# Side-chain swaps in a minibinder against a ubiquinone-binding protein

The site on this gammaproteobacterial ubiquinone-binding protein is largely hydrophobic, with lysines and serines along one side. A binder must cover the nonpolar surface while accommodating the polar groups beside it. The starting design is a 67-residue minibinder with three helices. All structures and effects on binding are computed estimates, untested by experiment.

Target sequence: MTEISKTTVVPYTSDEMYGLVSDIESYPIFLPWCTEAKILTQQEERLTASLSLALGKIRQSFTTQNTMQDGSRIDMELIEGPFKHLTGYWRFTQEDDQSCHIHLHMHFEFKNKIIKHTLGKAFYKVMDSLVESFVQRAQHIYGNR

Starting binder: RPARSFSRRTRRLFRRTLRLMRRLERGDGVSPDEVERAVLELMDDVPPADRFLFLFFFVAFANGLFQ

Co-folded model of the target and the binder:
């Protein structure tokens, strides 16, 4: 039901940003409440990953199947988690020798109508925060540009 | 080792929002708009960089309320 897209230009190359987003095992270092990220299986361009989030004693895991197109695109599908359906993709397109366009597209279907009607707009309003987390990570690893 | 926990105010807003969601589900005098406003107030209290993943976690927890 809910479709969200964000495109922005960042002062990092497509290979740099793809590298950050594809390095799933590093996510606990910089993503809020992410306590663990594991690659469960990996076969050619396909991998399955598990992310663990914690709020105090409460934990939640998400499992995605991902298709990796090196340097350019990551497709994601939730196979276990709190949504009826969740798919999305990252796309990285070089703009010049020092910058790229990052595009994130996500499609959410909620399990419960109350959650859809009460949280749907919040996701639209905060879409930028996920991309910003990766931009801040790039600043930390590659330096400000 | 960074501390990744809610502020006291954020935890209070979180619990209030969940309580409103339960009341809405039961038809106990709460409208969808009231819950939506509570969610947005909660998000305003969460640091901007944390908001998207916080909402993912909130969805997971809220699902558990409606079994």
């Amino acid at each position: 039901m809910t479709e969200i897209s964000k495109t922005t230009v960042v002062p990092y190359t497509s290979d740099e940003m793809y590298g950050l987003v594809s390095d799933i095992e590093s996510y606990p270092i910089f993503l809020p409440w992410c306590t663990e990220a594991k690659i469960l299986t990996q076969q050619e361009e396909r991998l399955t990953a598990s992310l663990s989030l914690a709020l105090g004693k409460i934990r939640q895991s998400f499992t995605t199947q991902n298709t990796m197109q090196d340097g350019s695109r990551i497709d994601m599908e939730l196979i276990e988690g709190p949504f009826k359906h969740l798919t999305g993709y990252w796309r990285f397109t070089q703009e010049d020798d020092q910058s790229c366009h990052i595009h994130l597209h996500m499609h959410f279907e909620f399990k419960n109508k109350i959650i859809k009607h009460t949280l749907g707009k919040a996701f639209y309003k905060v879409m930028d925060s996920l991309v910003e987390s990766f931009v801040q990570r790039a600043q930390h690893i590659y330096g400000n540009r | 080792r960074p501390a990744r926990s809610f502020s006291r105010r954020t935890r209070r807003l979180f619990r209030r929002t969940l309580r409103l969601m339960r009341r809405l589900e039961r038809g106990d005098g709460v409208s969808p708009d009231e819950v939506e406003r509570a969610v947005l107030e909660l998000m305003d209290d969460v640091p901007p960089a944390d908001r998207f993943l916080f909402l993912f976690f909130f969805v997971a927890f809220a699902n558990g309320l409606f079994q």

Each step alters the working design, the best binder so far, and is compared with it. Target residues are labeled as such; all others belong to the binder.

## L24A/F52Q/F61V

In the L24A/F52Q/F61V variant, predicted recognition of the target is poorer than in the starting design, which is retained. No reliable binding mode emerges. Originally, L24 touches target I114, F61 touches target I58, and F52 of helix 3 sits among target M106, F108, F123, V126, M127 and L130. A polar glutamine probably suits that pocket badly, although all three swaps remove nonpolar surface.

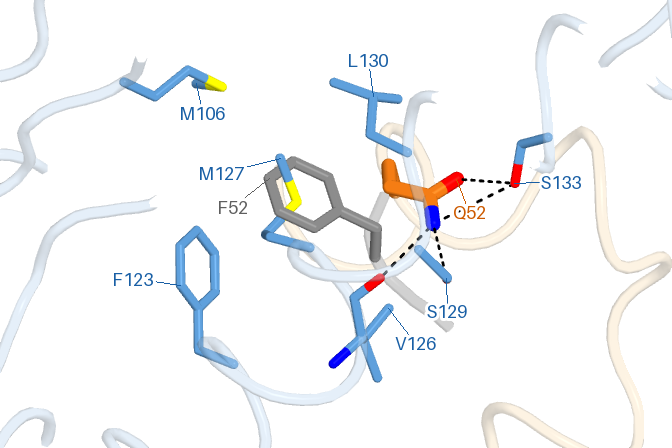
F52Q near target F123, M127 and L130, with the old side chain gray, the new one orange and target residues blue. The close-ups each come from a single predicted structure, whose polar contacts are dashed; some don't hold up in repeat predictions, and the text doesn't count them.

## R4V/F14G/E36Q

With R4V/F14G/E36Q, the modeled hold on the target is about unchanged, and the swaps are set aside. Loop position 4 trades contact with target P32 for a backbone hydrogen bond to target G56. G14 loses target L55, while Q36 keeps target K121 and hydrogen-bonds to the backbone of target H117. Gains and losses may cancel.

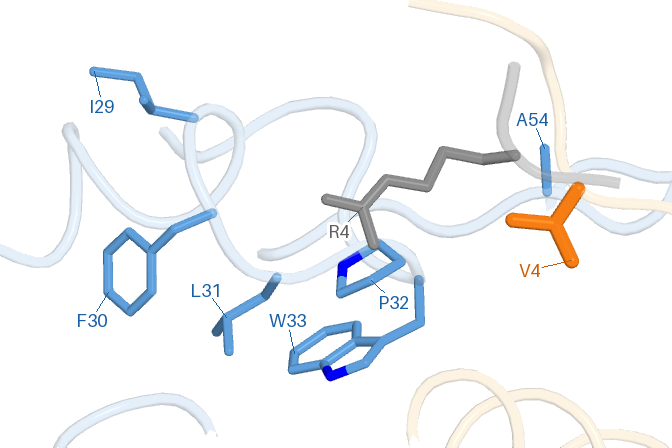
R4V with target P32, W33 and A54.

## A49H/A60L

The binder bearing A49H/A60L is predicted to stick about as well as the working design, which stays. Loop residue H49 adds a hydrogen bond to target Q136, and L60 meets target Q60 and P82 as alanine does. N63, however, loses its hydrogen bond to the backbone of target P82, possibly offsetting the gain.

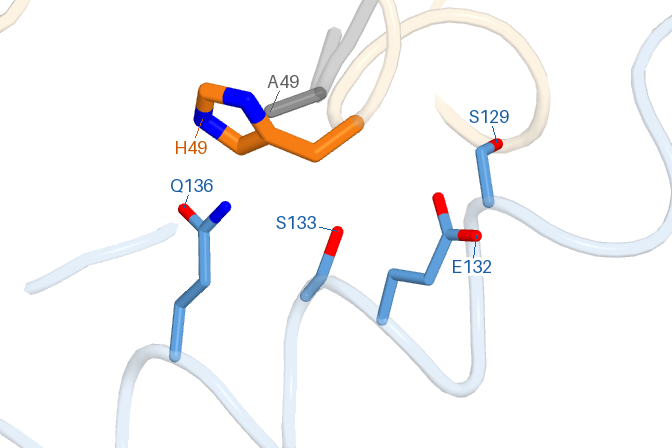
A49H with target S133 and Q136.

## L24I/A49G/R51K

The L24I/A49G/R51K mutant should bind much as the working design does and is not kept. These conservative swaps change little: I24 still touches target I114, and K51 rests against target V126. G49 preserves the hydrogen bond to target S133, which is made through the binder's backbone.

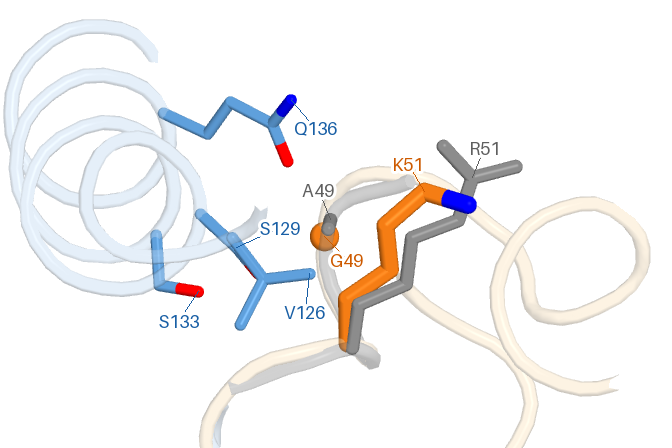
A49G and R51K with target V126, S129 and S133.

## L55E/A62L

In the L55E/A62L variant, computed recognition is far poorer, with no dependable placement on the target, and both swaps are dropped. In helix 3, L55 faces target A122, F123 and V126, where a buried carboxylate would likely be costly. Leucine may also be too large for the space A62 occupies beside target I115.

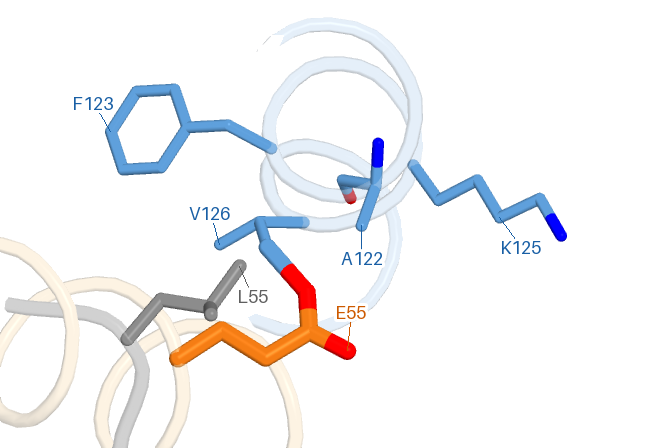
L55E with target A122, F123 and V126.

## M21F/D50N

With M21F/D50N, the predicted hold tightens greatly, and this becomes the working design. In helix 1, M21 touches only target I115, whereas the broader F21 ring also covers target I114. Loop residue N50 stays against target P32 and hydrogen-bonds to the backbone of target W33, for which an amide offers a donor that aspartate lacks. Either swap could account for the gain.

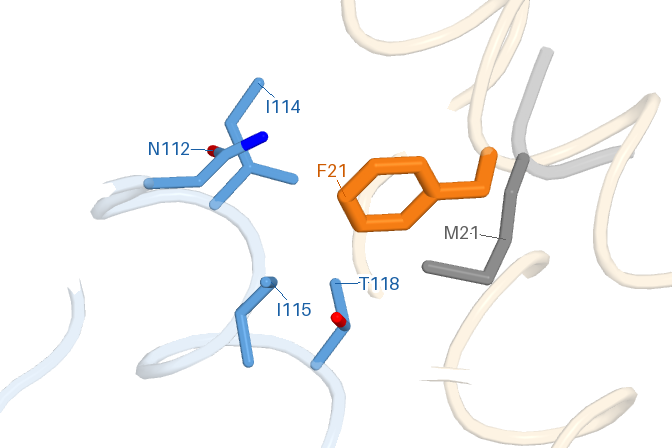
M21F with target I114 and I115.

## F21M/N50D/L55F

The binder bearing F21M/N50D/L55F is expected to stick less well than the working design and is discarded. The two reversions give up the contact of position 21 with target I114 and the hydrogen bond to target W33. F55 reaches further than leucine, to target F83 and F110, but this does not compensate.

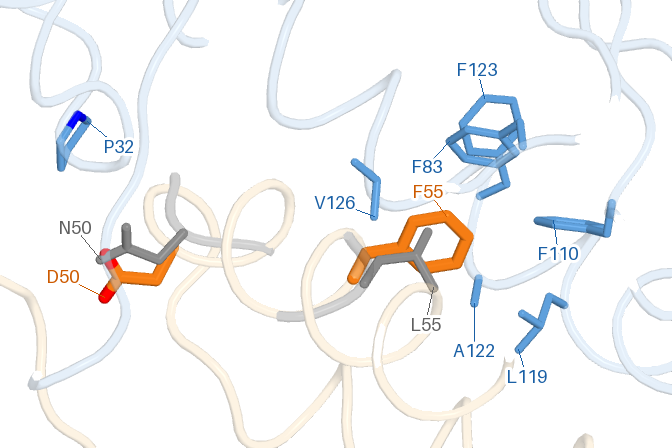
L55F and N50D with target P32, F83, F110 and F123.

## R4K/L40Y/F54A

The R4K/L40Y/F54A mutant should bind far less avidly and is dropped. K4 lacks arginine's hydrogen bond to the backbone of target P32, and A54 no longer reaches target L55. In helix 2, Y40 touches target A122 instead of target K121, and the nearby salt bridge from D44 to target K125 disappears. Both nonpolar and charged losses plausibly contribute.

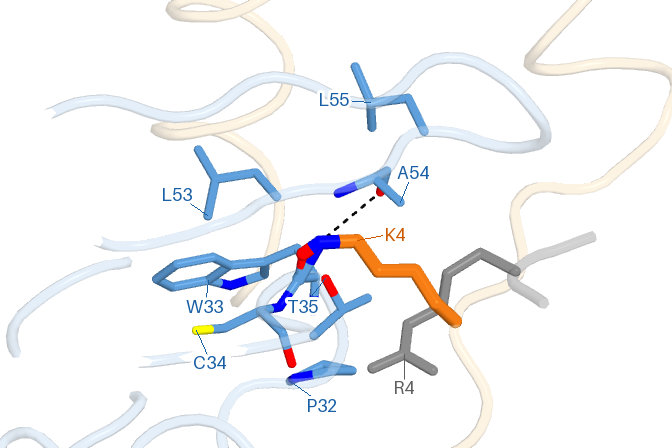
R4K with target P32, W33 and L55.

## R11L/L55G/F58L

In the R11L/L55G/F58L variant, predicted recognition is greatly improved, and all three swaps enter the working design. Position 11 makes no lasting target contact before or after, and L58 keeps phenylalanine's contact with target L119. G55 gives up leucine's contacts and only grazes target F123. Meanwhile, F21 moves from target I114 and I115 to target T118 and L119, and binder P32 meets target H117. Less bulk on helix 3 may let the binder settle better, though the contacts alone do not explain the gain.

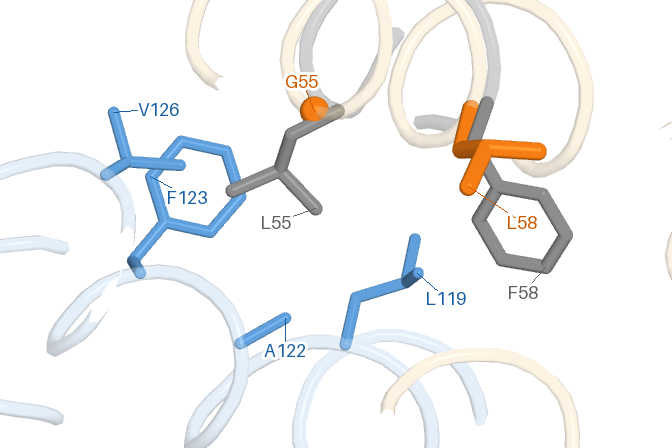
L55G and F58L with target L119, A122, F123 and V126.

## F6M/F66I

With F6M/F66I, the computed hold loosens sharply, so the working design stands. Loop residue M6 meets target L55 more fully than phenylalanine does, and I66, near the C-terminus, still touches target I114. Elsewhere, M43 shifts from target A122 to target V126, and R51 leaves target K125. These modest changes do not account for so large a loss.

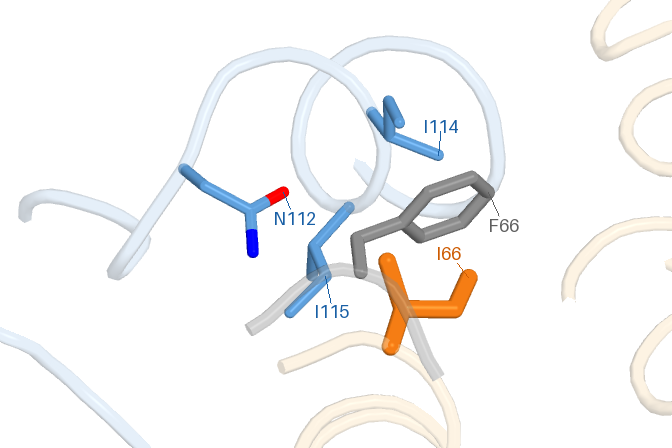
F66I with target N112, I114 and I115.

## P48L/A62R

The binder bearing P48L/A62R is predicted to stick far worse and is not kept. L48 retains the backbone hydrogen bond to target S129 and adds contact with target E132, but removes proline's restraint on the loop. R62 puts a long, charged side chain against nonpolar target I115. Its neighbors N63 and F66 lose target K111 and I114, respectively, which suggests crowding.

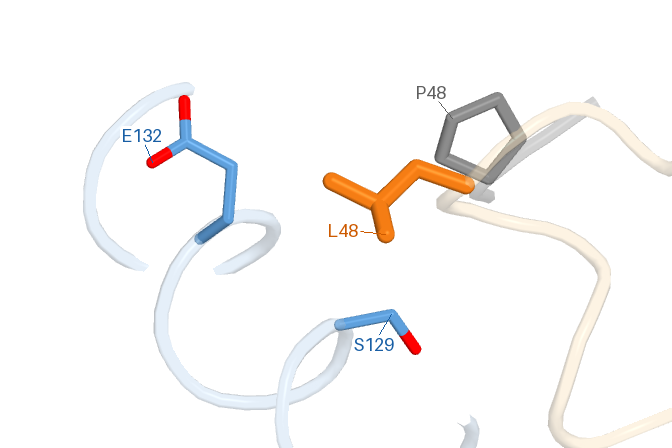
P48L with target S129 and E132.

## F14W/V59Y

The F14W/V59Y mutant should bind about as avidly as the working design, which remains. W14 keeps the contact with target L55. In helix 3, Y59 gains target F110 and I115 but leaves target P82, whose backbone also loses its hydrogen bond from N63. The larger rings apparently fit without net benefit.

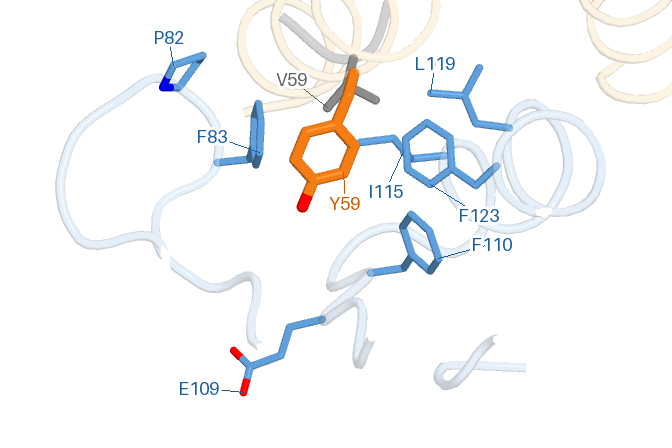
V59Y with target F83, F110, I115 and F123.

## D33H/R51F/L53W

In the D33H/R51F/L53W variant, modeled recognition is far poorer, with no trustworthy arrangement of the complex, and the swaps are discarded. In the working design, D33 hydrogen-bonds to target H117, R51 lies along target K125, V126 and S129, and L53 fits among target W33, L53 and L55. Rings at these positions may clash or disrupt polar pairing, but their effects cannot be separated.

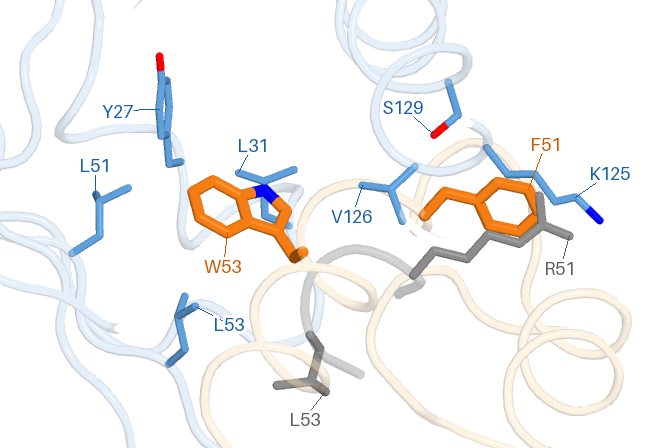
L53W and R51F with target L31, L53, K125 and V126.

## E36L/A62V

With E36L/A62V, the predicted hold loosens markedly, and neither swap is carried forward. L36 still touches target T118 and K121 but cannot form glutamate's salt bridge to the lysine. V62 adds target L119 to its contact with target I115. The lost charge pair may matter, as may the added bulk at position 62.

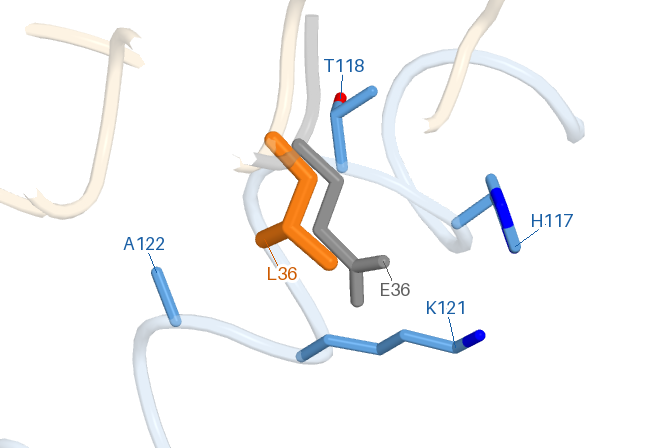
E36L with target T118 and K121.

## A3P/L53Q/N63S

The binder bearing A3P/L53Q/N63S is expected to stick about as well as the working design and does not replace it. Position 3 has no stable target contact either way. Q53 keeps target W33 and exchanges its contacts with target L53 and L55 for a hydrogen bond to the backbone of target A54, perhaps an even trade. S63 preserves the hydrogen bond to target P82.

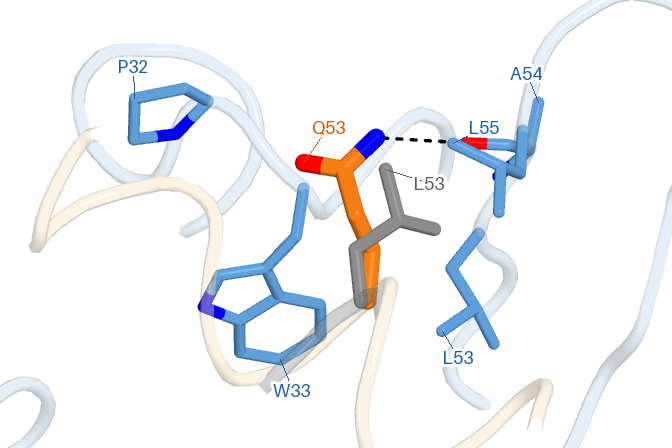
L53Q with target W33, A54 and L55.

## D44S/A60V

The D44S/A60V mutant should bind essentially as the working design does and is set aside. S44 gives up the salt bridge to target K125, while V60 contacts target Q60 and P82 more fully than alanine. Either the effects balance or neither is large.

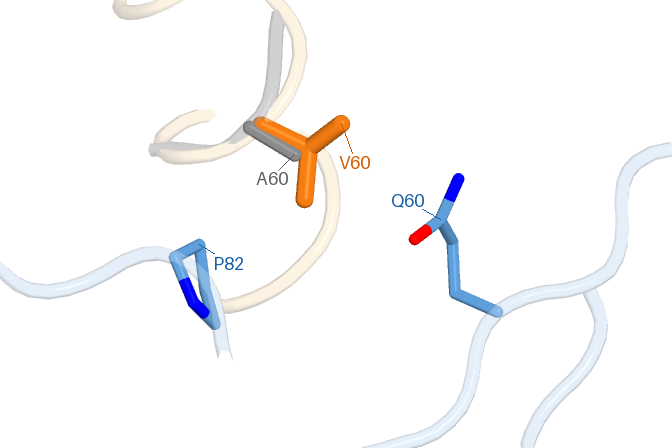
A60V with target Q60 and P82.

## F14V/F21R/F66M

In the F14V/F21R/F66M variant, predicted recognition is far poorer, and the working design is retained. V14 still touches target L55, but R21 loses the ring's contacts with target T118 and L119, and M66 moves from target I114 to target P82 and I115. The binder shifts, breaking its salt bridges to target K121 and K125. A charge replacing a nonpolar anchor at position 21 is a plausible cause.

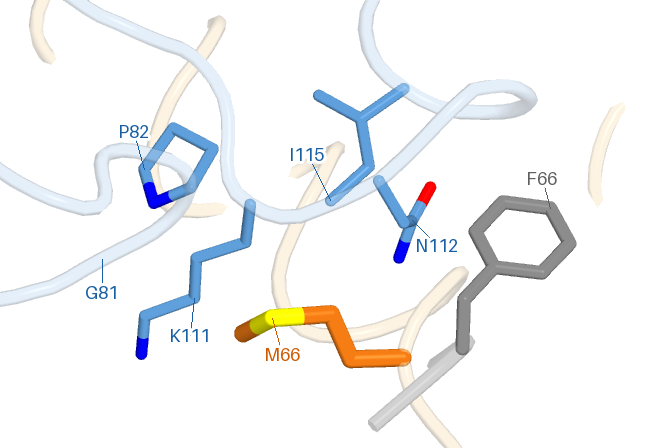
F66M with target P82 and I115, the old binder superimposed on the new pose.

## Final design and site preferences

The best design carries R11L/M21F/D50N/L55G/F58L. It is predicted to bind far better than the start, with a confidently modeled interface.

Final binder: RPARSFSRRTLRLFRRTLRLFRRLERGDGVSPDEVERAVLELMDDVPPANRFLFGFFLVAFANGLFQ

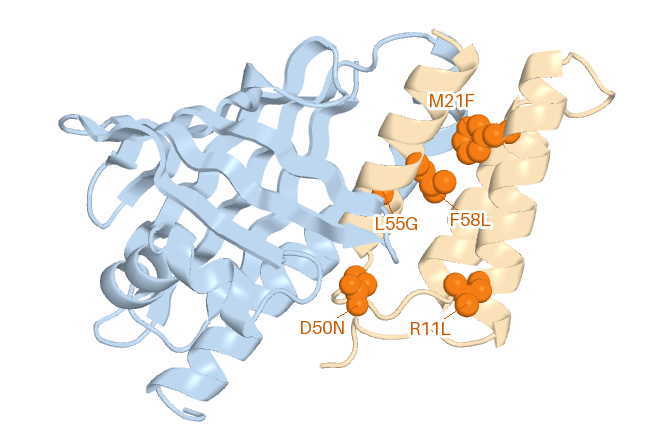
The final complex, with the target pale blue, the binder pale orange and side chains that differ from the start as orange spheres.

The predictions favor a hydrophobic helix 3. F52 lies against target W33, F62, V126 and L130, F56 against target F62 and P82, and F54 and F57 against target L55. L58, V59 and the F21 ring of helix 1 gather around target L119, while F66 covers target I114. Size appears to matter as well, since the best design pairs glycine at 55 with leucine at 58 and keeps alanine at 62.

Around this core, the models favor polar partners: D33 for target H117, E36 for target K121, a hydrogen-bond donor at 63 for the backbone of target P82, and neutral asparagine at 50. The salt bridge from D44 appears dispensable, and positions 14, 49, 59 and 60 tolerate some change in size.

The predictions argue against charge at 21 or 55, a polar residue at 52, anything larger than alanine at 62, and loss of the rings at 54 or 66. Because every swap is made alongside others, these preferences remain inferences.